# Side-chain changes in a minibinder against a thioredoxin family protein

The target is a thioredoxin family protein from Chloroflexota.

Target sequence: MEVKLILAERCGHHDEARSLIQEAFGDVGITDVEVQEKVVRTEEDALEAKCLGSPTIRVDGFDVEYQEREPDETSAGCRYFNTPAGWKPLPEKGMLVRALQRAKERAAAQ

Starting binder sequence: NKLKDEKAIKNFTEALKDIKEEKGQTPKEKFYVIRRIYREVYEENEKKNNKDVIRIIKKIYDKFIKEVKKQ

Predicted starting complex, target first:
Amino acid sequence: MEVKLILAERCGHHDEARSLIQEAFGDVGITDVEVQEKVVRTEEDALEAKCLGSPTIRVDGFDVEYQEREPDETSAGCRYFNTPAGWKPLPEKGMLVRALQRAKERAAAQ
Amino acid sequence: NKLKDEKAIKNFTEALKDIKEEKGQTPKEKFYVIRRIYREVYEENEKKNNKDVIRIIKKIYDKFIKEVKKQ
Repeated sequence: MEVKLILAERCGHHDEARSLIQEAFGDVGITDVEVQEKVVRTEEDALEAKCLGSPTIRVDGFDVEYQEREPDETSAGCRYFNTPAGWKPLPEKGMLVRALQRAKERAAAQ
Repeated sequence: NKLKDEKAIKNFTEALKDIKEEKGQTPKEKFYVIRRIYREVYEENEKKNNKDVIRIIKKIYDKFIKEVKKQ
């Protein structure tokens, strides 16, 4: 299982995104995964990294929100997520938990 | 129901306001995220055949796009 976190230098919430991923690891019982981080500065960096805005979180190459339907357009800007509390600059933890549980189950089934 | 529609419109408006006021973001980056949010809210309400919400969010979207262009 690989977890990637892509952040934009000019957006906030970096530490909150890191903490949210660690909380989701705790909820799923994941202890042996190191998050691969990348910080982008420019739109060129974002294109190369396939950043969808900050934060972009991928589990086994799949974005936690879009999954298999990831858009082609990239951004070095801020990202917003549709949560029960409204549109927020971070995803709800449940979105991460579901993506991680799926990946954990795939690994166990191989 | 009308209360869920009003909350969805409020959440949409607050998000666009927050994005407009973001420091350090370019207009292009603001347009990107505003368009993404608009598309998602539009599609969700189109599936519900909620034409009133679609009409309202289109007006709000147009207003904020104009405001970001002036930056």

All structures and binding effects described here are predicted by computation, and none is measured in a laboratory.

## Binder helix 1 and the connecting loop

The first variant makes the change N11Y in the starting design, which serves as the initial reference. Binder N11, in helix 1, rests against target G86. Versus the reference, N11Y is predicted to bind better. The tyrosine covers both target A85 and G86, and elsewhere binder R35 gains a salt bridge to target E73. Small residues leave a loop's backbone accessible, which probably suits a flat aromatic ring. N11Y is carried forward into the new reference.

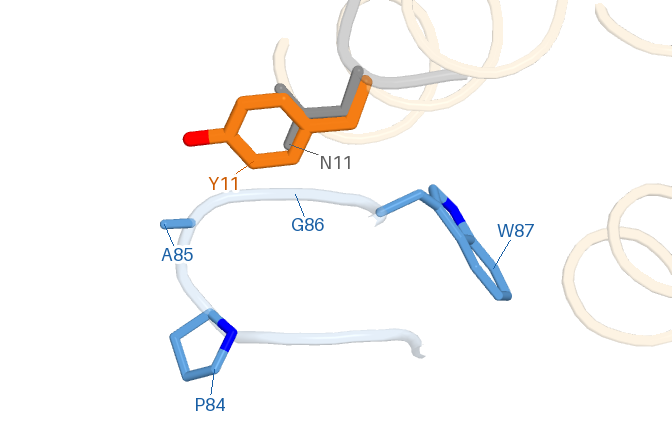
Close-up of N11Y, with the old side chain in gray, the new one in orange, and target P84, A85, G86 and W87 in blue. These views use one predicted model apiece and draw its polar contacts as dashes; the text goes by what most predictions agree on, which may be fewer bonds.

Q25N shortens a binder loop residue that lies against target C78 and hydrogen-bonds to its backbone. Our model estimates that Q25N greatly diminishes binding. Asparagine keeps both contacts, and the backbone of binder G24 gains a hydrogen bond to target R10. However, binder E29 leaves target G77, and binder Y32 loses its contact with target T74 and its hydrogen bond to the target E73 backbone. Reaching the same partner with a shorter side chain may pull helix 2 out of position.

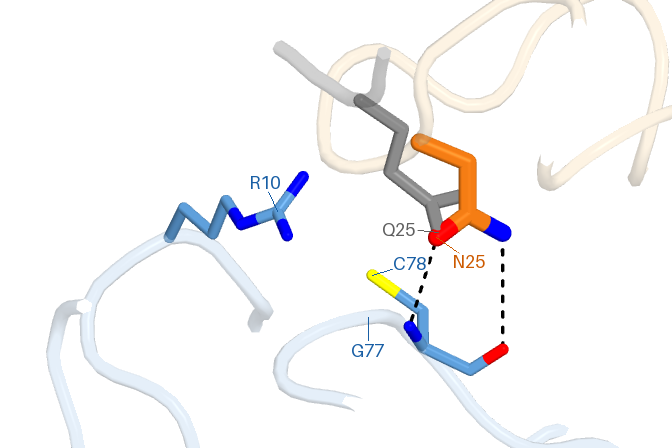
Q25N beside target R10, G77 and C78.

## Binder helix 2 along the target's loops

V33K+E40Y alters two helix 2 positions. Binder V33 contacts target Y80, while binder E40 lies on target W87, near the like charge of target E65. Predicted binding strength for this variant is far lower than for the reference. Both packing contacts survive, and the tyrosine also reaches target E65, Y66 and N82, but binder Q25 and E29 lose their hold on target C78 and G77, respectively. The larger side chains may displace the binder, although their effects cannot be separated.

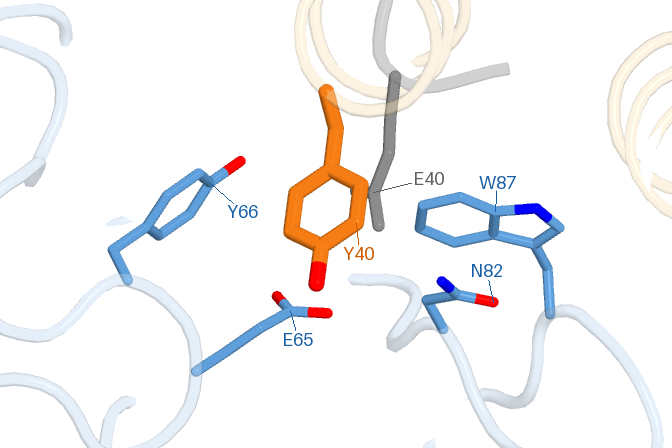
E40Y with target E65, Y66, N82 and W87.

Y32N replaces a helix 2 ring that nestles among target L52, E73, T74 and S75 and hydrogen-bonds to the target E73 backbone. The variant's affinity is estimated to be lower than that of the reference. Asparagine makes no lasting contact with the target, and the salt bridge from binder R35 to target E73 also disappears. A small amide is probably unable to span the surface that the ring covers.

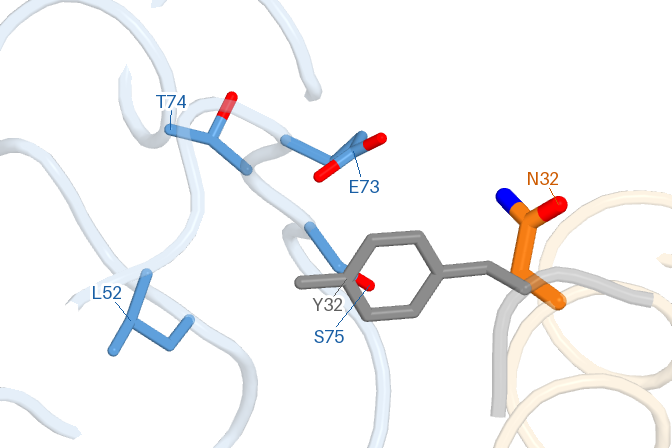
Y32N with target L52, E73, T74 and S75.

R35S+E40S removes two charges from helix 2, where binder R35 pairs with target E73 and binder E40 touches target W87 close to target E65. Versus the reference, the variant is expected to bind about equally well. Binder S35 has no stable partner on the target, while binder S40 still meets target W87. Binder R36 no longer rests on target Y66 or lies near target R79. Relief of like-charge repulsion may offset the lost contacts, or these interactions may simply contribute little.

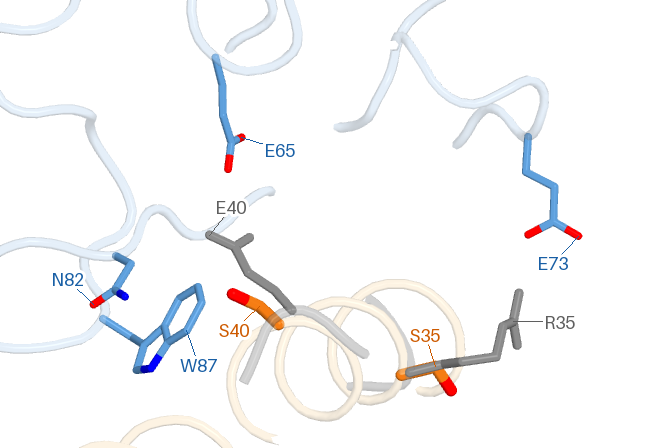
R35S+E40S with target E65, E73, N82 and W87.

E29Q neutralizes a helix 2 glutamate that touches target R10 and G77, forming a salt bridge with the former while lying near the acidic target E43. Our model estimates that E29Q leaves binding essentially unchanged. Glutamine stays on target G77 and gives up the salt bridge for packing and a hydrogen bond with target E43. Between opposite charges, losing an attraction and a repulsion together plausibly makes an even trade. The change is not kept.

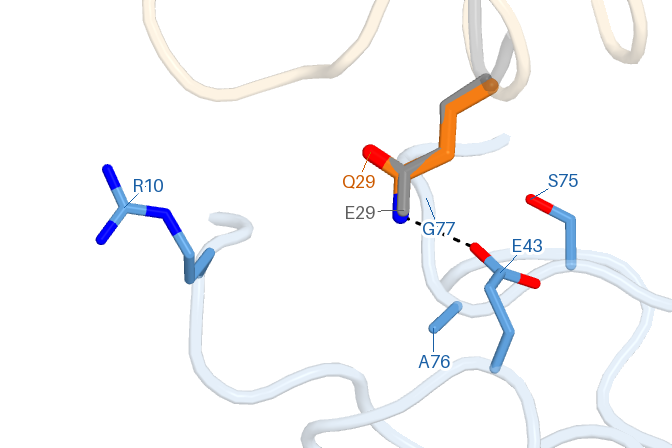
E29Q among target R10, E43, S75, A76 and G77.

## Binder helix 1 and positions 29 to 36

Y11V+F12V exchanges two helix 1 rings for valines. Binder Y11 covers target A85 and G86, and binder F12 only grazes target W87. Computed binding strength seems far lower than for the reference. Binder V11 retains only target G86, binder V12 makes no persistent contact, and binder I37 comes away from target Y80. Reduced coverage of the target loop, poorer packing within the binder and valine's weak helix preference could all contribute.

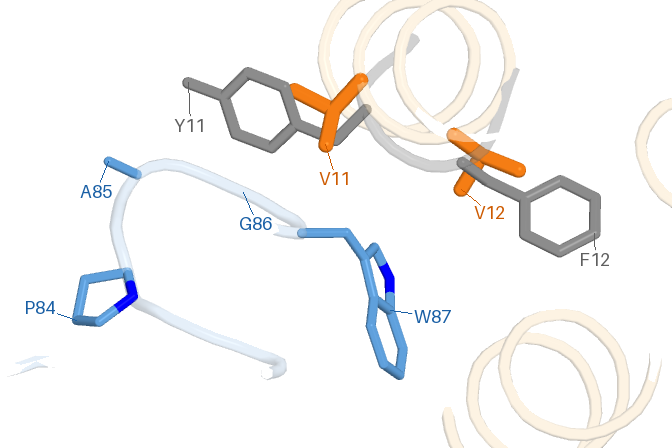
Y11V+F12V beside target P84, A85, G86 and W87.

In D18G+E29R, glycine replaces a helix 1 aspartate that brushes target Y80. Arginine replaces the glutamate that pairs with target R10, touches target G77 and sits near target E43. The variant's affinity is estimated to be far below that of the reference. The binder cannot be placed reliably on the target, so no contacts explain the result. Glycine may destabilize the helix, and arginine may repel target R10, but neither change is tested alone.

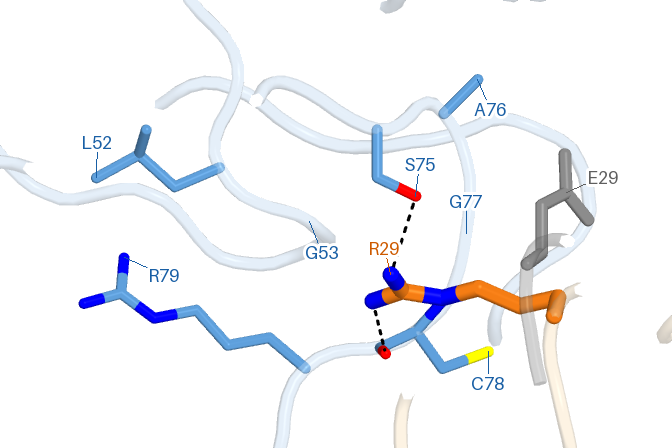
E29R with target L52, G53 and the stretch from S75 to R79.

Y32M+R36D changes adjacent turns of helix 2. Binder Y32 contacts target L52 and E73 through S75. Binder R36 leans on target Y66, hydrogen-bonds to it and to the target L52 backbone, and lies near the positive target R79. Versus the reference, this variant is predicted to bind far worse. No dependable bound arrangement emerges. Losing the ring while placing a short acid next to it may leave too little surface to seat the helix.

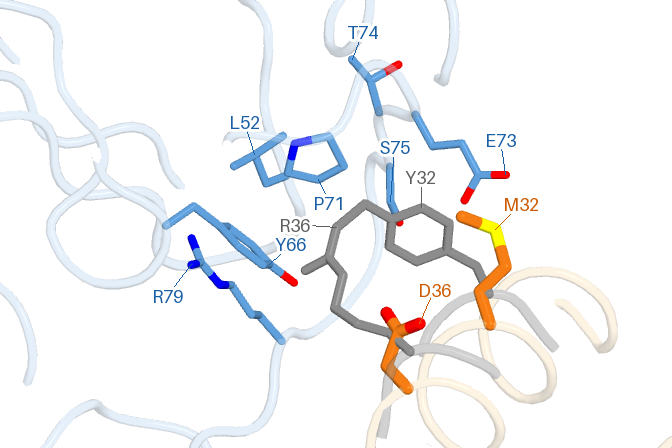
Y32M+R36D with target L52, Y66, P71, E73, T74, S75 and R79.

I19M+Y32M again replaces the ring beside target L52 and E73 through S75, this time together with a helix 1 isoleucine that rests on target Y80. Our model estimates that the pair sharply diminishes binding. Binder M19 still touches target Y80, now joined by binder D18, but binder M32 reaches only target E73. Binder R36 shifts its backbone-directed hydrogen bond from target L52 to target Y80. Methionine appears to be a poor substitute for tyrosine's broad face and hydroxyl, though I19M may share responsibility.

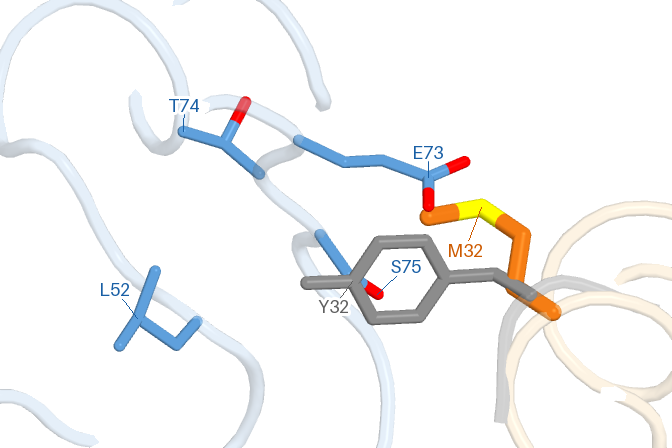
Y32M beside target L52, E73, T74 and S75.

D18E+R36M lengthens the acid that skims target Y80 and removes the arginine that hydrogen-bonds to target Y66 and the target L52 backbone, near target R79. Predicted binding strength for this variant is higher than for the reference. Binder E18 now hydrogen-bonds to target Y80, binder M36 settles on target P71, and binder V33 gains contact with target R79. Binder R39 replaces binder R35 as the salt-bridge partner of target E73, while binder E40 leaves target E65 and pairs with target R69.

Glutamate's extra methylene probably supplies the reach for the hydrogen bond. Methionine offers a nonpolar partner for the proline and avoids a positive charge near target R79. This variant alone does not divide the credit. Both changes are carried forward, making N11Y+D18E+R36M the reference.

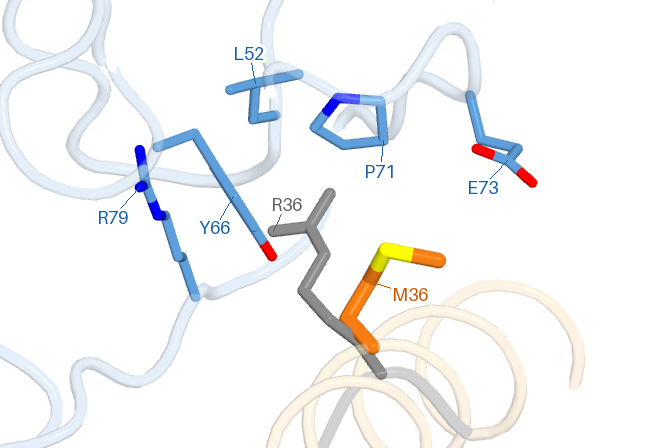
R36M among target L52, Y66, P71, E73 and R79.

M36R restores arginine in place of the methionine on target P71, leaving binder E18 as it is. The variant's affinity is estimated to be lower than that of the reference. Arginine also touches target P71, but the salt bridges from binder R39 to target E73 and from binder E40 to target R69 are lost, and binder E40 again approaches target E65. This reversal isolates a predicted benefit of methionine, which may lie partly in how it lets neighboring side chains arrange themselves.

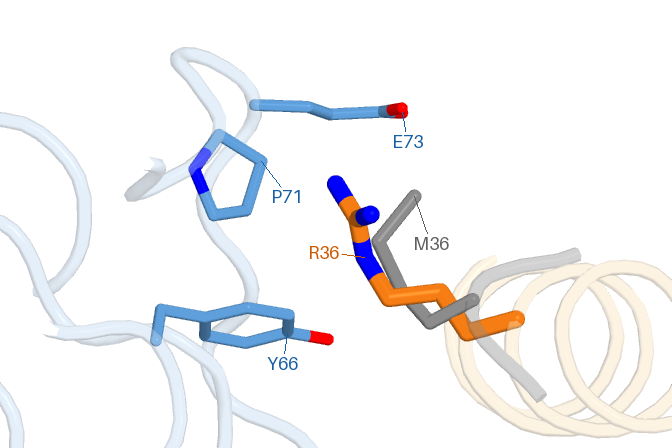
M36R beside target Y66, P71 and E73.

E29Q+V33I alters the glutamate that pairs with target R10, near target E43 and G77, and enlarges the valine against target R79 and Y80. Versus the reference, the variant is expected to bind worse. Binder Q29 hydrogen-bonds to target R10 and E43, and binder I33 contacts target C78 and Y80, but binder E18 loses its hydrogen bond to target Y80. Because E29Q alone is about neutral in the earlier reference, crowding by the added methyl group is the likelier cause, though this is not isolated.

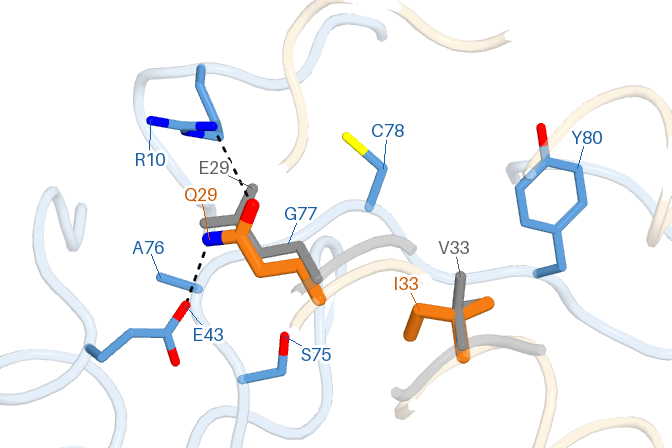
E29Q+V33I with target R10, E43, G77, C78 and Y80.

## Binder helix 2 near target R69 and P71

E40T replaces the glutamate that forms a salt bridge with target R69 and lies on target W87. Our model estimates that E40T has little effect on binding. Threonine keeps the tryptophan contact without the salt bridge. Among several shifts elsewhere, binder R35 takes over target E73 from binder R39, binder K47 approaches the like-charged target R69, and binder Y32 loses its hydrogen bond to the target L52 backbone. The salt bridge at position 40 thus appears dispensable. The reference stays the same.

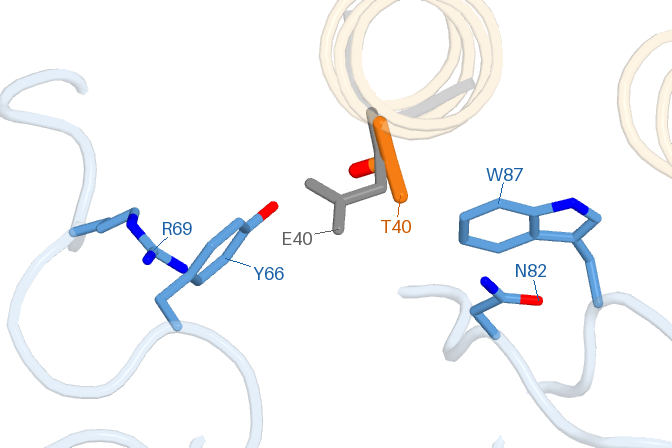
E40T with target Y66, R69, N82 and W87.

V33I+M36R changes both the valine on target R79 and Y80 and the methionine on target P71. Modelled binding strength seems lower than for the reference. Isoleucine keeps the valine's partners, and arginine hydrogen-bonds to target Y66 and the target L52 backbone. However, binder R36 lies near target R79 and binder E40 near target E65, and these like charges may outweigh the added bonds. M36R alone already gives a predicted loss, so the role of V33I remains unclear.

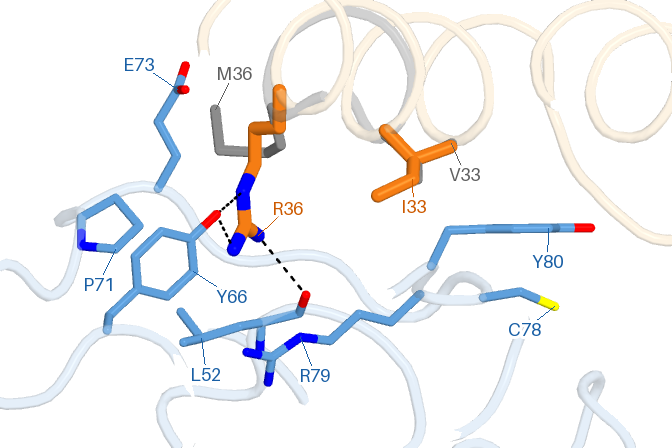
V33I+M36R with target L52, Y66, P71, E73, C78, R79 and Y80.

## Around target Y80 and W87

F12Y+I37A adds a hydroxyl to the helix 1 ring at the edge of target W87 and trims a helix 2 isoleucine that contacts both target Y80 and W87. The variant's affinity is estimated to be much lower than that of the reference. Its position on the target is too uncertain for contacts to be assigned. Alanine probably leaves a gap beside the two target rings, although the new hydroxyl could also disturb the binder's own packing.

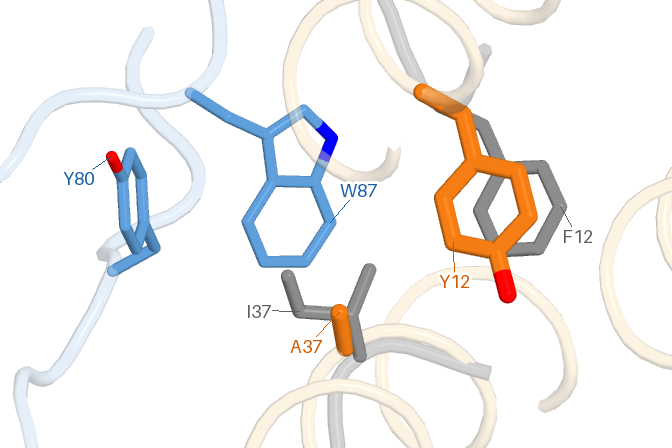
F12Y+I37A beside target Y80 and W87.

K17E+E22L reverses a helix 1 charge that has no regular target partner and replaces a loop glutamate that hydrogen-bonds to target Y80. Versus the reference, the variant is predicted to bind about as well. Binder E17 remains unengaged, and binder L22 makes only glancing contact with target C78 and Y80. Binder Y32 loses its bond to the target L52 backbone, and target E73 switches from binder R39 to R35. The hydrogen bond from position 22 seems expendable, perhaps because binder E18 still engages the same tyrosine. Neither change is kept.

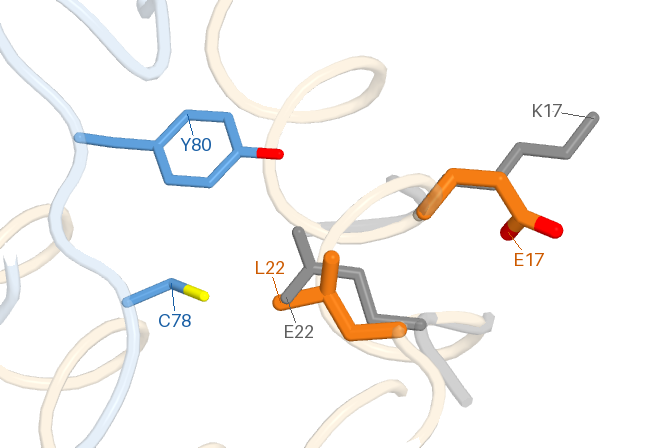
K17E+E22L with target C78 and Y80.

I19M+E40D replaces the isoleucine on target Y80 and shortens the glutamate that contacts target R69 and W87. Our model estimates that these changes greatly weaken binding. Binder D40 keeps target W87 and hydrogen-bonds to target N82, but it sits near the acidic target E65, and the binder's own E43 takes over target R69. Binder M19 still meets target Y80, whereas binder E22 and V33 lose it. Methionine may disturb the fit around that ring, since both variants containing I19M show large predicted losses, but each also carries a second change.

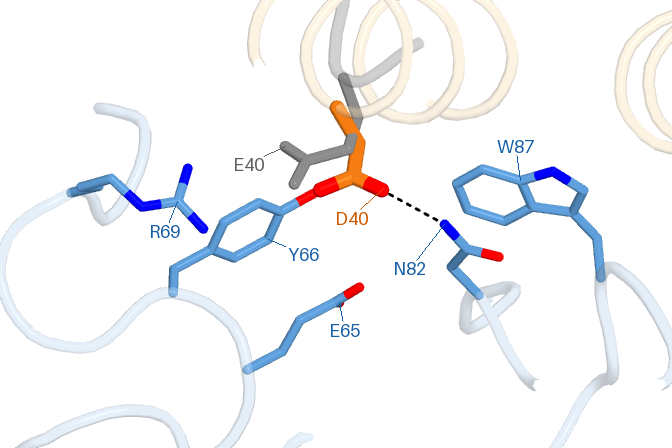
E40D among target E65, Y66, R69, N82 and W87.

E29Q+E40T neutralizes the two helix 2 glutamates that form salt bridges with target R10 and R69, respectively. The variant's affinity is estimated to be close to that of the reference. Binder Q29 stays on target G77 and hydrogen-bonds to target E43, while binder T40 remains against target W87. In line with the single changes, these charges seem to offer little net benefit as long as the packing persists. The reference is retained.

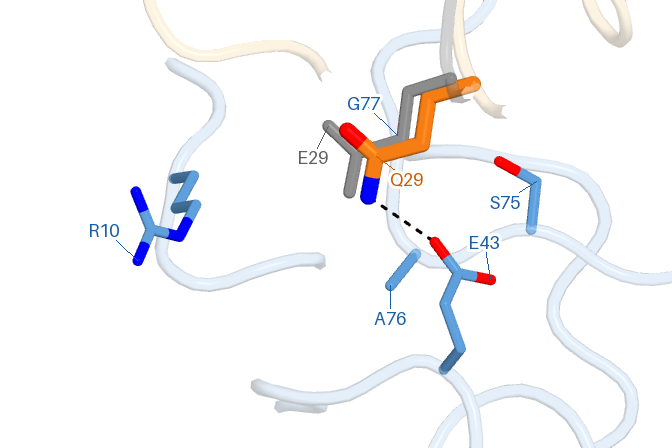
E29Q beside target R10, E43, S75, A76 and G77.

## The whole interface

The best design overall is N11Y+D18E+R36M. It is predicted to bind far better than the starting design, and its interface is modelled with confidence.

Final binder sequence: NKLKDEKAIKYFTEALKEIKEEKGQTPKEKFYVIRMIYREVYEENEKKNNKDVIRIIKKIYDKFIKEVKKQ

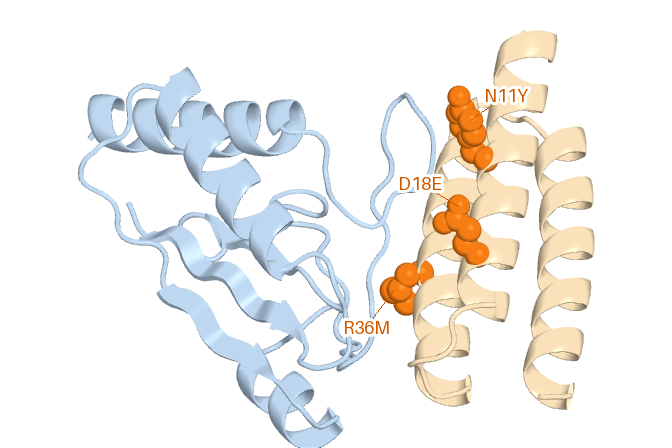
The final complex, with the target in pale blue, the binder in pale orange, and the side chains that differ from the start as orange spheres.

The predictions favor a binder that covers this target's loops with well-fitted aromatic and nonpolar side chains. Single changes support tyrosine at binder position 11 over target A85 and G86, tyrosine at 32 against target L52 and E73 through S75, and methionine over arginine at 36, beside target P71. They also favor the full length of glutamine at 25, which bonds to the target C78 backbone. Around target Y80 and W87, the favored design keeps binder A15, I19, V33, I37 and V41 and adds a hydrogen bond from binder E18, though none of these positions is varied alone.

Individual salt bridges appear less important. Binder position 29 tolerates glutamine and 40 tolerates threonine, while R35S+E40S and K17E+E22L are about neutral as pairs.

The predictions disfavor shortening binder Q25, removing the ring at 32 or returning arginine to 36. On the less direct evidence of paired changes, they also argue against valines at 11 and 12, glycine at 18 with arginine at 29, methionine at 19, larger side chains at 33, and alanine at 37 with tyrosine at 12. Aspartate at 36 and aspartate or tyrosine at 40 likewise appear only in variants with large predicted losses. New contacts seem to help most when the existing fit against target E73 through Y80 and W87 stays intact.